Client: How can a nanobody grip a site that combines exposed hydrophobic side chains on a helical surface with a strand whose backbone offers hydrogen bonds? The target is HI_1082, an uncharacterized protein from Haemophilus influenzae.

Target: MELQKIEQILKDTLNIAEVYAQGENAHFGVIVVSDEIAALSRVKQQQTIYAPLMPYFSTGEIHALTIKTYTVEKWKRDRALNQFN

Starting nanobody: EVQLVESGGGLVQPGGSLTLSCAASGFTFSDYIDAWYRQAPGKKRELVAYILTSGSTHYMDSVKGRFTISRDNAKNSVYLQMNSLRAEDTAVYYCAKIPILLGEDGVPGYLYWGQGTLVTVSS

A model of the two together, with the target as the first chain:
């Protein structure tokens, strides 16, 4: 439920189709699969992903966030290591 | 030791202005997202404004056009200029930082908070 909310916020705001969220207890990780975002510098990748989630840090819904960004091709190769359904 | 210290709060009449400051110390990263949040009595803390490392600024609709966030990296300080204040702007204001972590994927980013400064808008 809350993971789906994180995924949907990022998908809608960033216009991307593949986002996978994991975690619990306000400590979440996200995997973003997008060639466009993966081409940005690491600073810009993090900023782009943090920006739409900023309101939820104040509510205590997110306390910590880890971010991984993949190209589509790299994700196909590495998907099994991350075990998202 | 990281610290964020807000200042500039006080009592002001409706229509008035205040400038809030946030002094940061002990932070070792070169890039941050800086933000202001506020918490009114009996309400949850809410986002007010944030500024990206690029300098791009973003505001909640309730404050857009009245508040301006800015940052002075040389002074490790972030500001919130508040104009045309209204009674509903009464709150404790908090500055916050999220470090942008250079290096490996999967490193958690934490939001750091200040202690808050009270703004009261009242006749």
């Amino acid at each position: 439920m809350e993971l789906q909310k994180i995924e949907q916020i990022l998908k809608d705001t960033l216009n991307i189709a593949e986002v996978y969220a994991q975690g619990e207890n306000a400590h979440f990780g996200v995997i973003v699969v997008s060639d466009e975002i993966a081409a940005l510098s690491r600073v810009k990748q993090q900023q782009t992903i943090y920006a739409p989630l900023m309101p939820y840090f104040s509510t205590g819904e997110i306390h910590a966030l880890t971010i991984k960004t993949y190209t589509v091709e790299k994700w196909k190769r590495d998907r099994a290591l991350n075990q998202f359904n | 030791e990281v610290q964020l210290v807000e200042s500039g709060g006080g009592l002001v009449q409706p229509g008035g202005s205040l400038t809030l400051s946030c002094a940061a110390s002990g932070f070792t990263f070169s890039d941050y997202i800086d933000a202001w949040y506020r918490q009114a009595p009996g309400k949850k803390r809410e986002l007010v404004a944030y500024i990206l490392t690029s300098g791009s600024t973003h505001y909640m609709d309730s404050v857009k056009g009245r508040f301006t966030i800015s940052r002075d990296n040389a002074k490790n300080s972030v500001y919130l200029q508040m104009n045309s204040l209204r009674a509903e702007d009464t709150a404790v204001y908090y500055c916050a930082k999220i470090p942008i972590l250079l290096g490996e994927d999967g490193v958690p980013g934490y939001l750091y908070w200040g202690q808050g400064t009270l703004v009261t808008v009242s006749s």

Consultant: It needs both nonpolar packing and well-placed polar groups. Binder I33, L47, Y50 and I98 gather around target M54, while the binder's CDR3 loop pairs with the backbone of target L65 and I67. Numbering is sequential along each chain, not an antibody scheme. Every structure here is modelled, and every outcome is predicted rather than measured.

Client: With the starting design as the reference, is binding lost with P108T?

Consultant: No, it's predicted to be preserved. In CDR3, threonine keeps proline's contact with target T66 and adds a hydrogen bond to it. The salt bridge from binder D105 to target R42 disappears, possibly offsetting that gain. The reference stays.

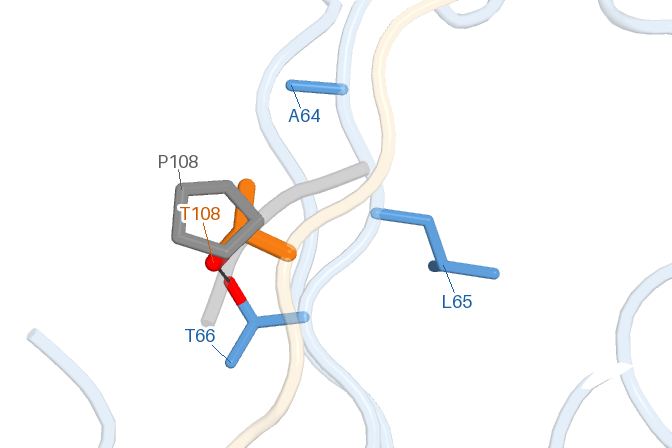
P108T beside target A64, L65 and T66, with the old side chain gray, the new one orange and target residues blue. Each close-up shows one of several predicted models, with close polar atoms joined by dashes; the discussion ignores those that don't recur across predictions.

Client: Is I100L+E104R+G106T harmful or helpful to the complex?

Consultant: Harmful, by prediction, so it is dropped. In the reference CDR3, I100 lies against target V43, Q46, Q47 and Y50, G106 pairs with the backbone of target I67, and E104 has no steady partner. The variant cannot be placed reliably, so contacts don't explain the decline.

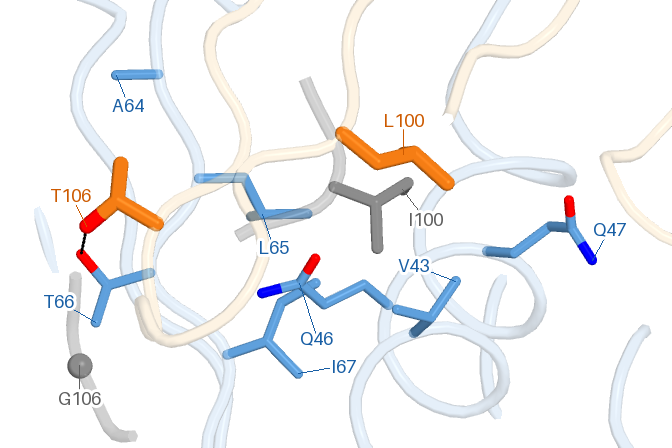
I100L and G106T with target V43, Q46, Q47 and A64 through I67.

Client: What's I100L+L101Y+G106T likely to do to binding?

Consultant: Likely diminish it, so the reference stands. Binder L101 reaches target Q46 through its backbone, but the new arrangement is uncertain. This variant shares I100L+G106T with the previous one, though neither isolates a cause.

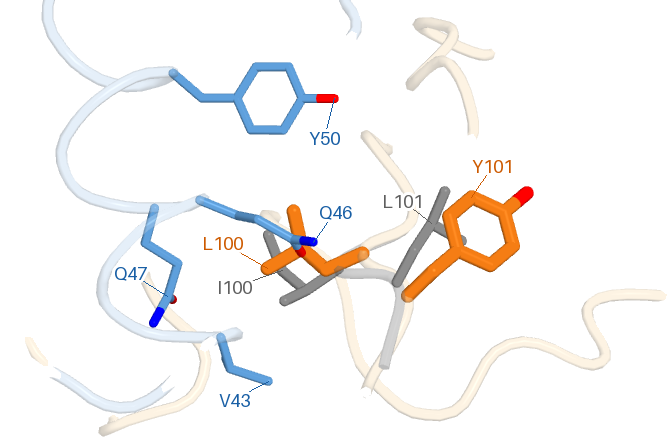
I100L and L101Y near target V43, Q46, Q47 and Y50.

Client: Rate I98L+D105G+L111P as a modification to the binder.

Consultant: Neutral, most likely, and it isn't kept. Within CDR3, L98 retains target Y50 and M54 and adds F57, which P111 touches as leucine does. Glycine gives up the salt bridge to target R42, but binder E104 takes it over, perhaps compensating.

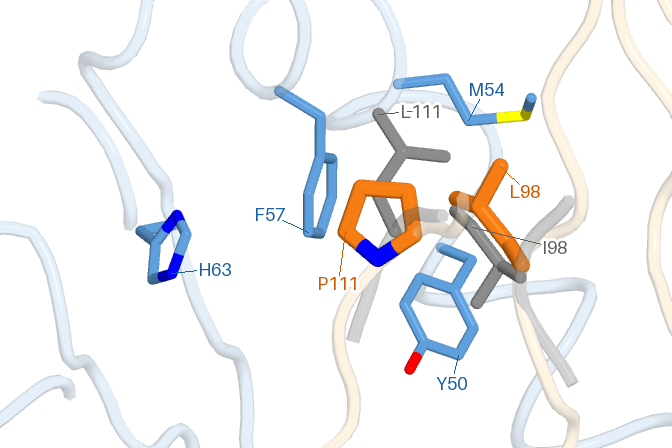
I98L and L111P among target Y50, M54, F57 and H63.

Client: Is binding lost with D105L+P108L+Y110Q?

Consultant: Yes, predicted binding declines sharply, and the reference stays. The changes remove the charge facing target R42, the rigid proline against target T66, and the ring against target H63 and A64. Any of these could matter, but the modelled placement is too doubtful to tell.

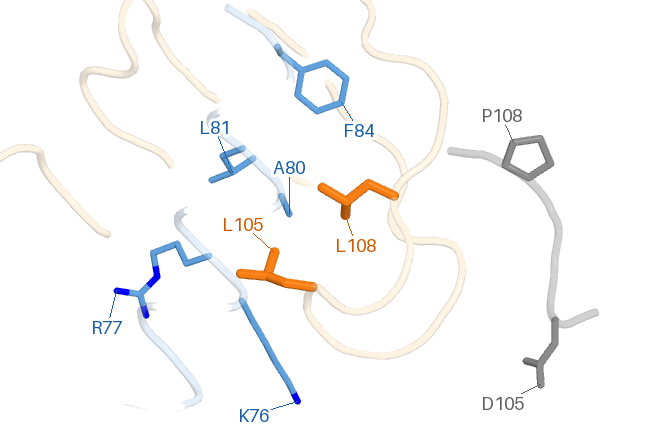
D105L and P108L, with the old binder laid onto the new pose, near target K76, R77, A80, L81 and F84.

Client: Is Y50V+I100S+V107K harmful or helpful?

Consultant: Very harmful in the prediction, so it is discarded. Binder Y50, in CDR2, covers target A51 and M54, while binder V107 only grazes the strand. Shrinking binder Y50 and I100 plausibly strips away hydrophobic contact, though no dependable structure confirms it.

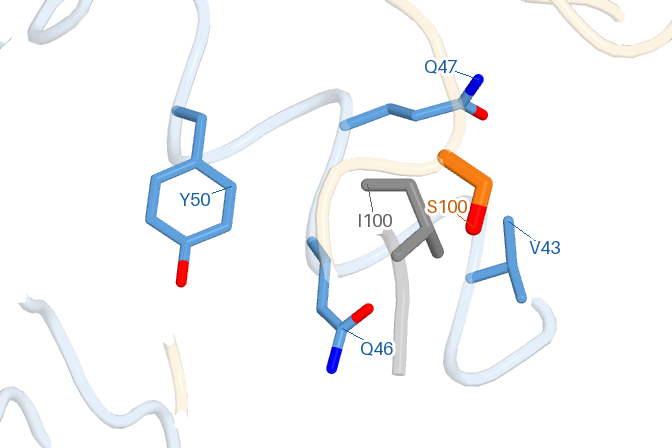
I100S with target V43, Q46, Q47 and Y50.

Client: What's Y110I alone likely to do?

Consultant: Likely diminish binding, leaving the reference unchanged. The tyrosine rests against target H63 and A64. A shorter, branched side chain may suit this version of the loop less well, but its new contacts are unresolved.

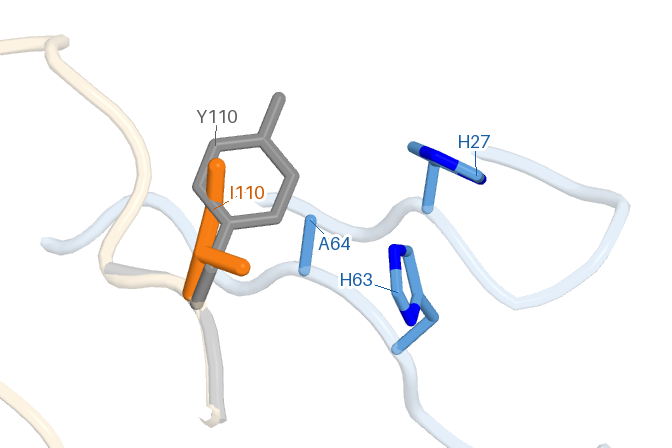
Y110I beside target H27, H63 and A64.

Client: How would you rate P108S?

Consultant: Beneficial, most likely, and it becomes the reference. Serine trades proline's packing for a hydrogen bond to target T66. Binder E104 and V107 gain contacts with target R42, while framework contacts with target S58 recede. Threonine makes the T66 bond too without a predicted gain, so the wider rearrangement may contribute.

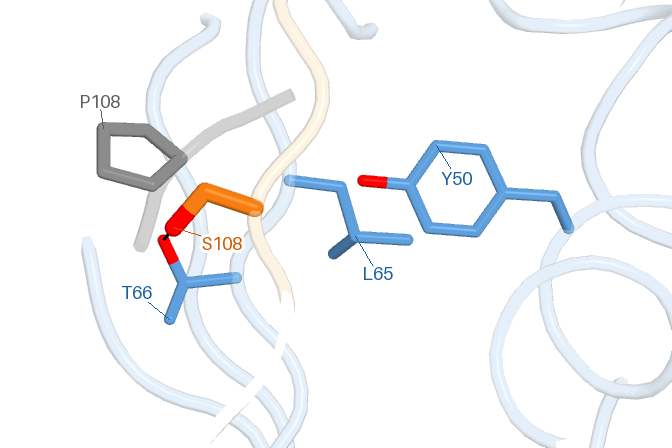
P108S beside target Y50, L65 and T66.

Client: Is binding lost with S54D+S108T+L111M?

Consultant: No, it's predicted to hold about level, so the reference stays. D54 in CDR2 adds side-chain contact with target Q47, T108 adds packing against target T66, and M111 touches target H63 as well as F57. Binder Y37 and I98 lose their contacts with target F57, which may cancel the additions.

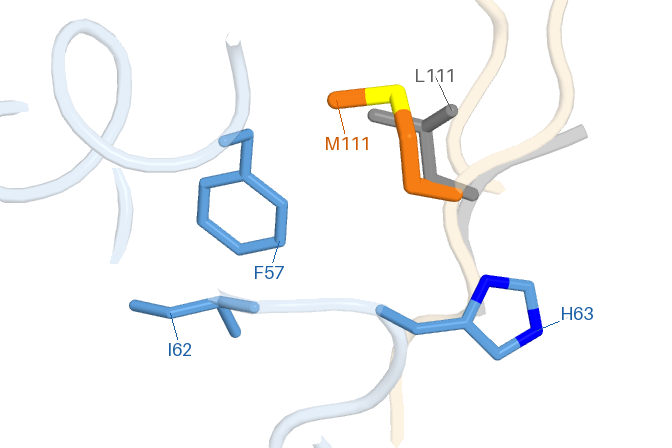
L111M with target F57, I62 and H63.

Client: Is I98L+I100L+L102R harmful or helpful to the complex?

Consultant: Helpful, by prediction, and this is the new reference. Binder I100 by now touches only target V43 and Q46, whereas leucine also reaches Q47 and Y50. Binder L98 keeps target Y50 but lets go of M54 and F57, and R102 only skims the surface, like the leucine it replaces. Leucine's different branching at 100 may fit the helix better, but the credit belongs to the set.

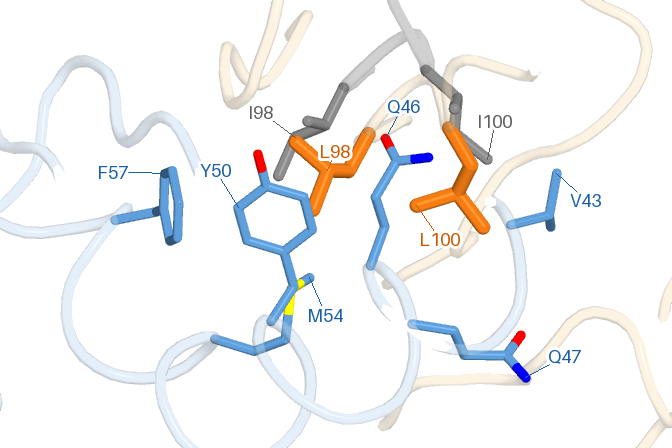
I100L and I98L against target V43, Q46, Q47, Y50, M54 and F57.

Client: What's D105G+G106T+S108T likely to do to binding?

Consultant: Likely nothing, and it isn't carried forward. These binder positions have little steady contact in the reference. G105 gains a backbone hydrogen bond to target R42, T108 bonds to target T66, and T106 brushes the strand. The contacts don't explain why the extra bonds bring no predicted benefit.

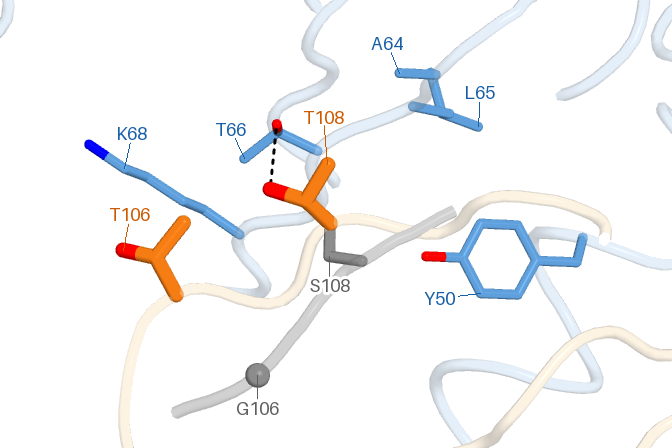
S108T and G106T near target Y50, A64, L65, T66 and K68.

Client: Rate H58Y+L100I+R102L.

Consultant: Strongly harmful, most likely, so the reference holds. Binder position 58 has no steady target contact either way, I100 meets the same residues as leucine, and L102 settles against target V43. Binder T53 loses its packing against target Q47, but the contacts hardly account for so large a drop.

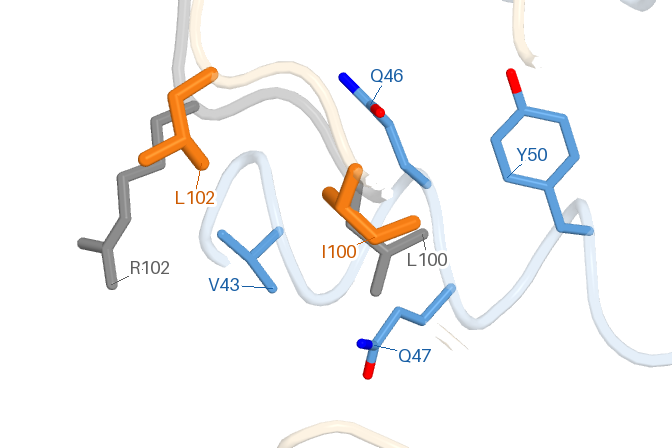
L100I and R102L beside target V43, Q46, Q47 and Y50.

Client: Is binding lost with S54D+S108T+L111M on the current reference?

Consultant: No, a slight gain is predicted, making this the reference. T108 turns a glancing contact into a hydrogen bond with target T66, and flexible M111 spans target M54 as well as F57. Binder D54 has no steady partner. The same changes are neutral on the earlier reference, so their value seems to depend on the surrounding loop.

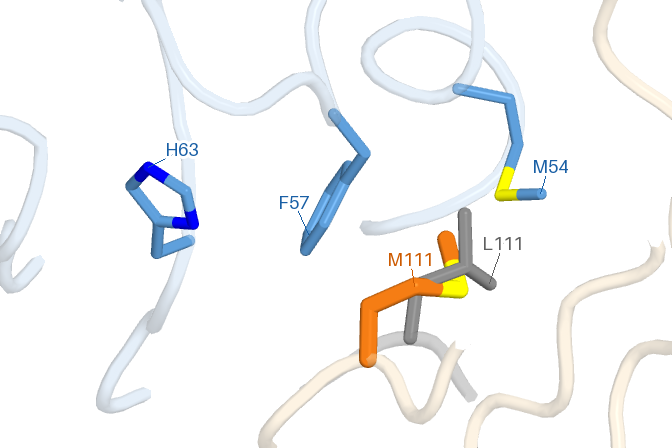
L111M with target M54, F57 and H63.

Client: Is T108I harmful or helpful?

Consultant: Harmful, in the prediction, so threonine stays. Isoleucine is similarly branched but has no hydroxyl, and it loses the bond to target T66, making only faint contact with the strand. That suggests a small polar side chain suits this spot better than a larger nonpolar one.

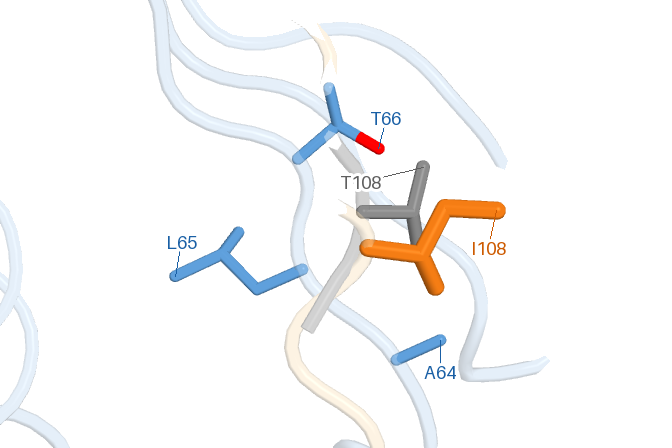
T108I beside target A64, L65 and T66.

Client: What's L101Y+G106T+Y110I likely to do to binding?

Consultant: Likely enhance it, and it becomes the reference. Y101 keeps the backbone bond to target Q46, and I110 keeps the contact with target A64. Pairing with target I67 moves from binder position 106 to V107, and binder T108 now nestles against target T66. Each change appears earlier in a variant predicted to be worse, Y110I by itself, so the gain probably depends on their combination or the reshaped loop.

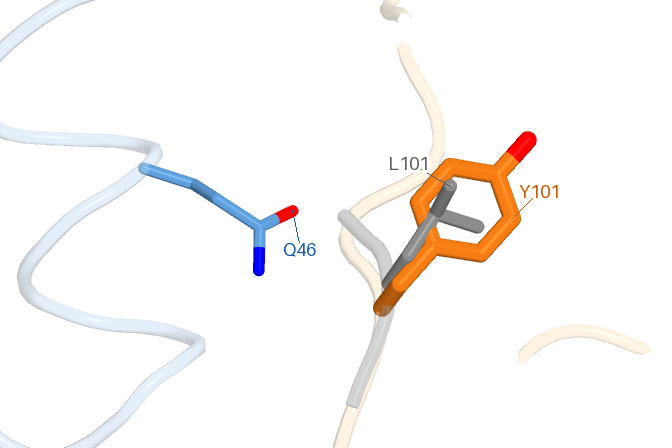
L101Y beside target Q46.

Client: Which design is best overall?

Consultant: That latest reference, which carries S54D+I98L+I100L+L101Y+L102R+G106T+P108T+Y110I+L111M. It is predicted to bind far better than the start, with a confidently modelled interface.

Its sequence: EVQLVESGGGLVQPGGSLTLSCAASGFTFSDYIDAWYRQAPGKKRELVAYILTDGSTHYMDSVKGRFTISRDNAKNSVYLQMNSLRAEDTAVYYCAKLPLYRGEDTVTGIMYWGQGTLVTVSS

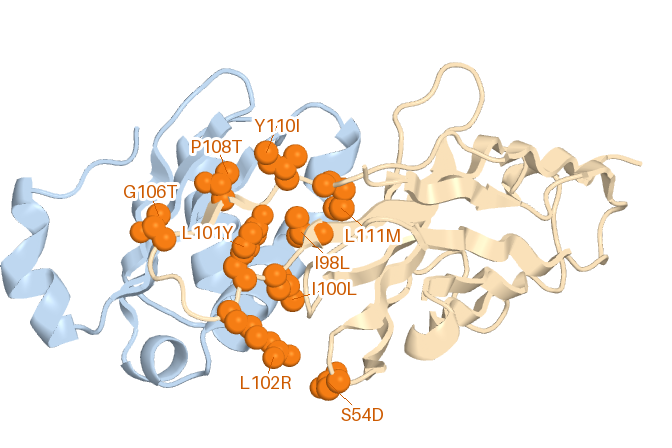
The whole final complex, with the target pale blue, the binder pale orange and side chains that differ from the start as orange spheres.

Client: What does this target want from a binder?

Consultant: The predictions favor hydrophobic cover over the helical surface: binder L98 and L100 against target Y50, and binder I33, L47, Y50 and M111 around target M54. Hydrogen bonds border that patch, from binder T53 to target Q47 and from framework Y37 and R45 to target M54 and S58, though no variant tests those binder residues.

Along the strand, they favor backbone pairing of binder V107 and G109 with target I67 and L65, with serine or threonine at 108 bonding to target T66. An acidic residue facing target R42 is present in the best design, but its position looks flexible.

They disfavor a bulky nonpolar residue at binder 108 and, less certainly, shrinking binder Y50 and position 100 together. Reverting binder L100 and R102 alongside H58Y is also predicted to be costly. Changes at binder 101, 106 and 110 are favored only together in the remodelled CDR3, so avoid assuming they transfer singly.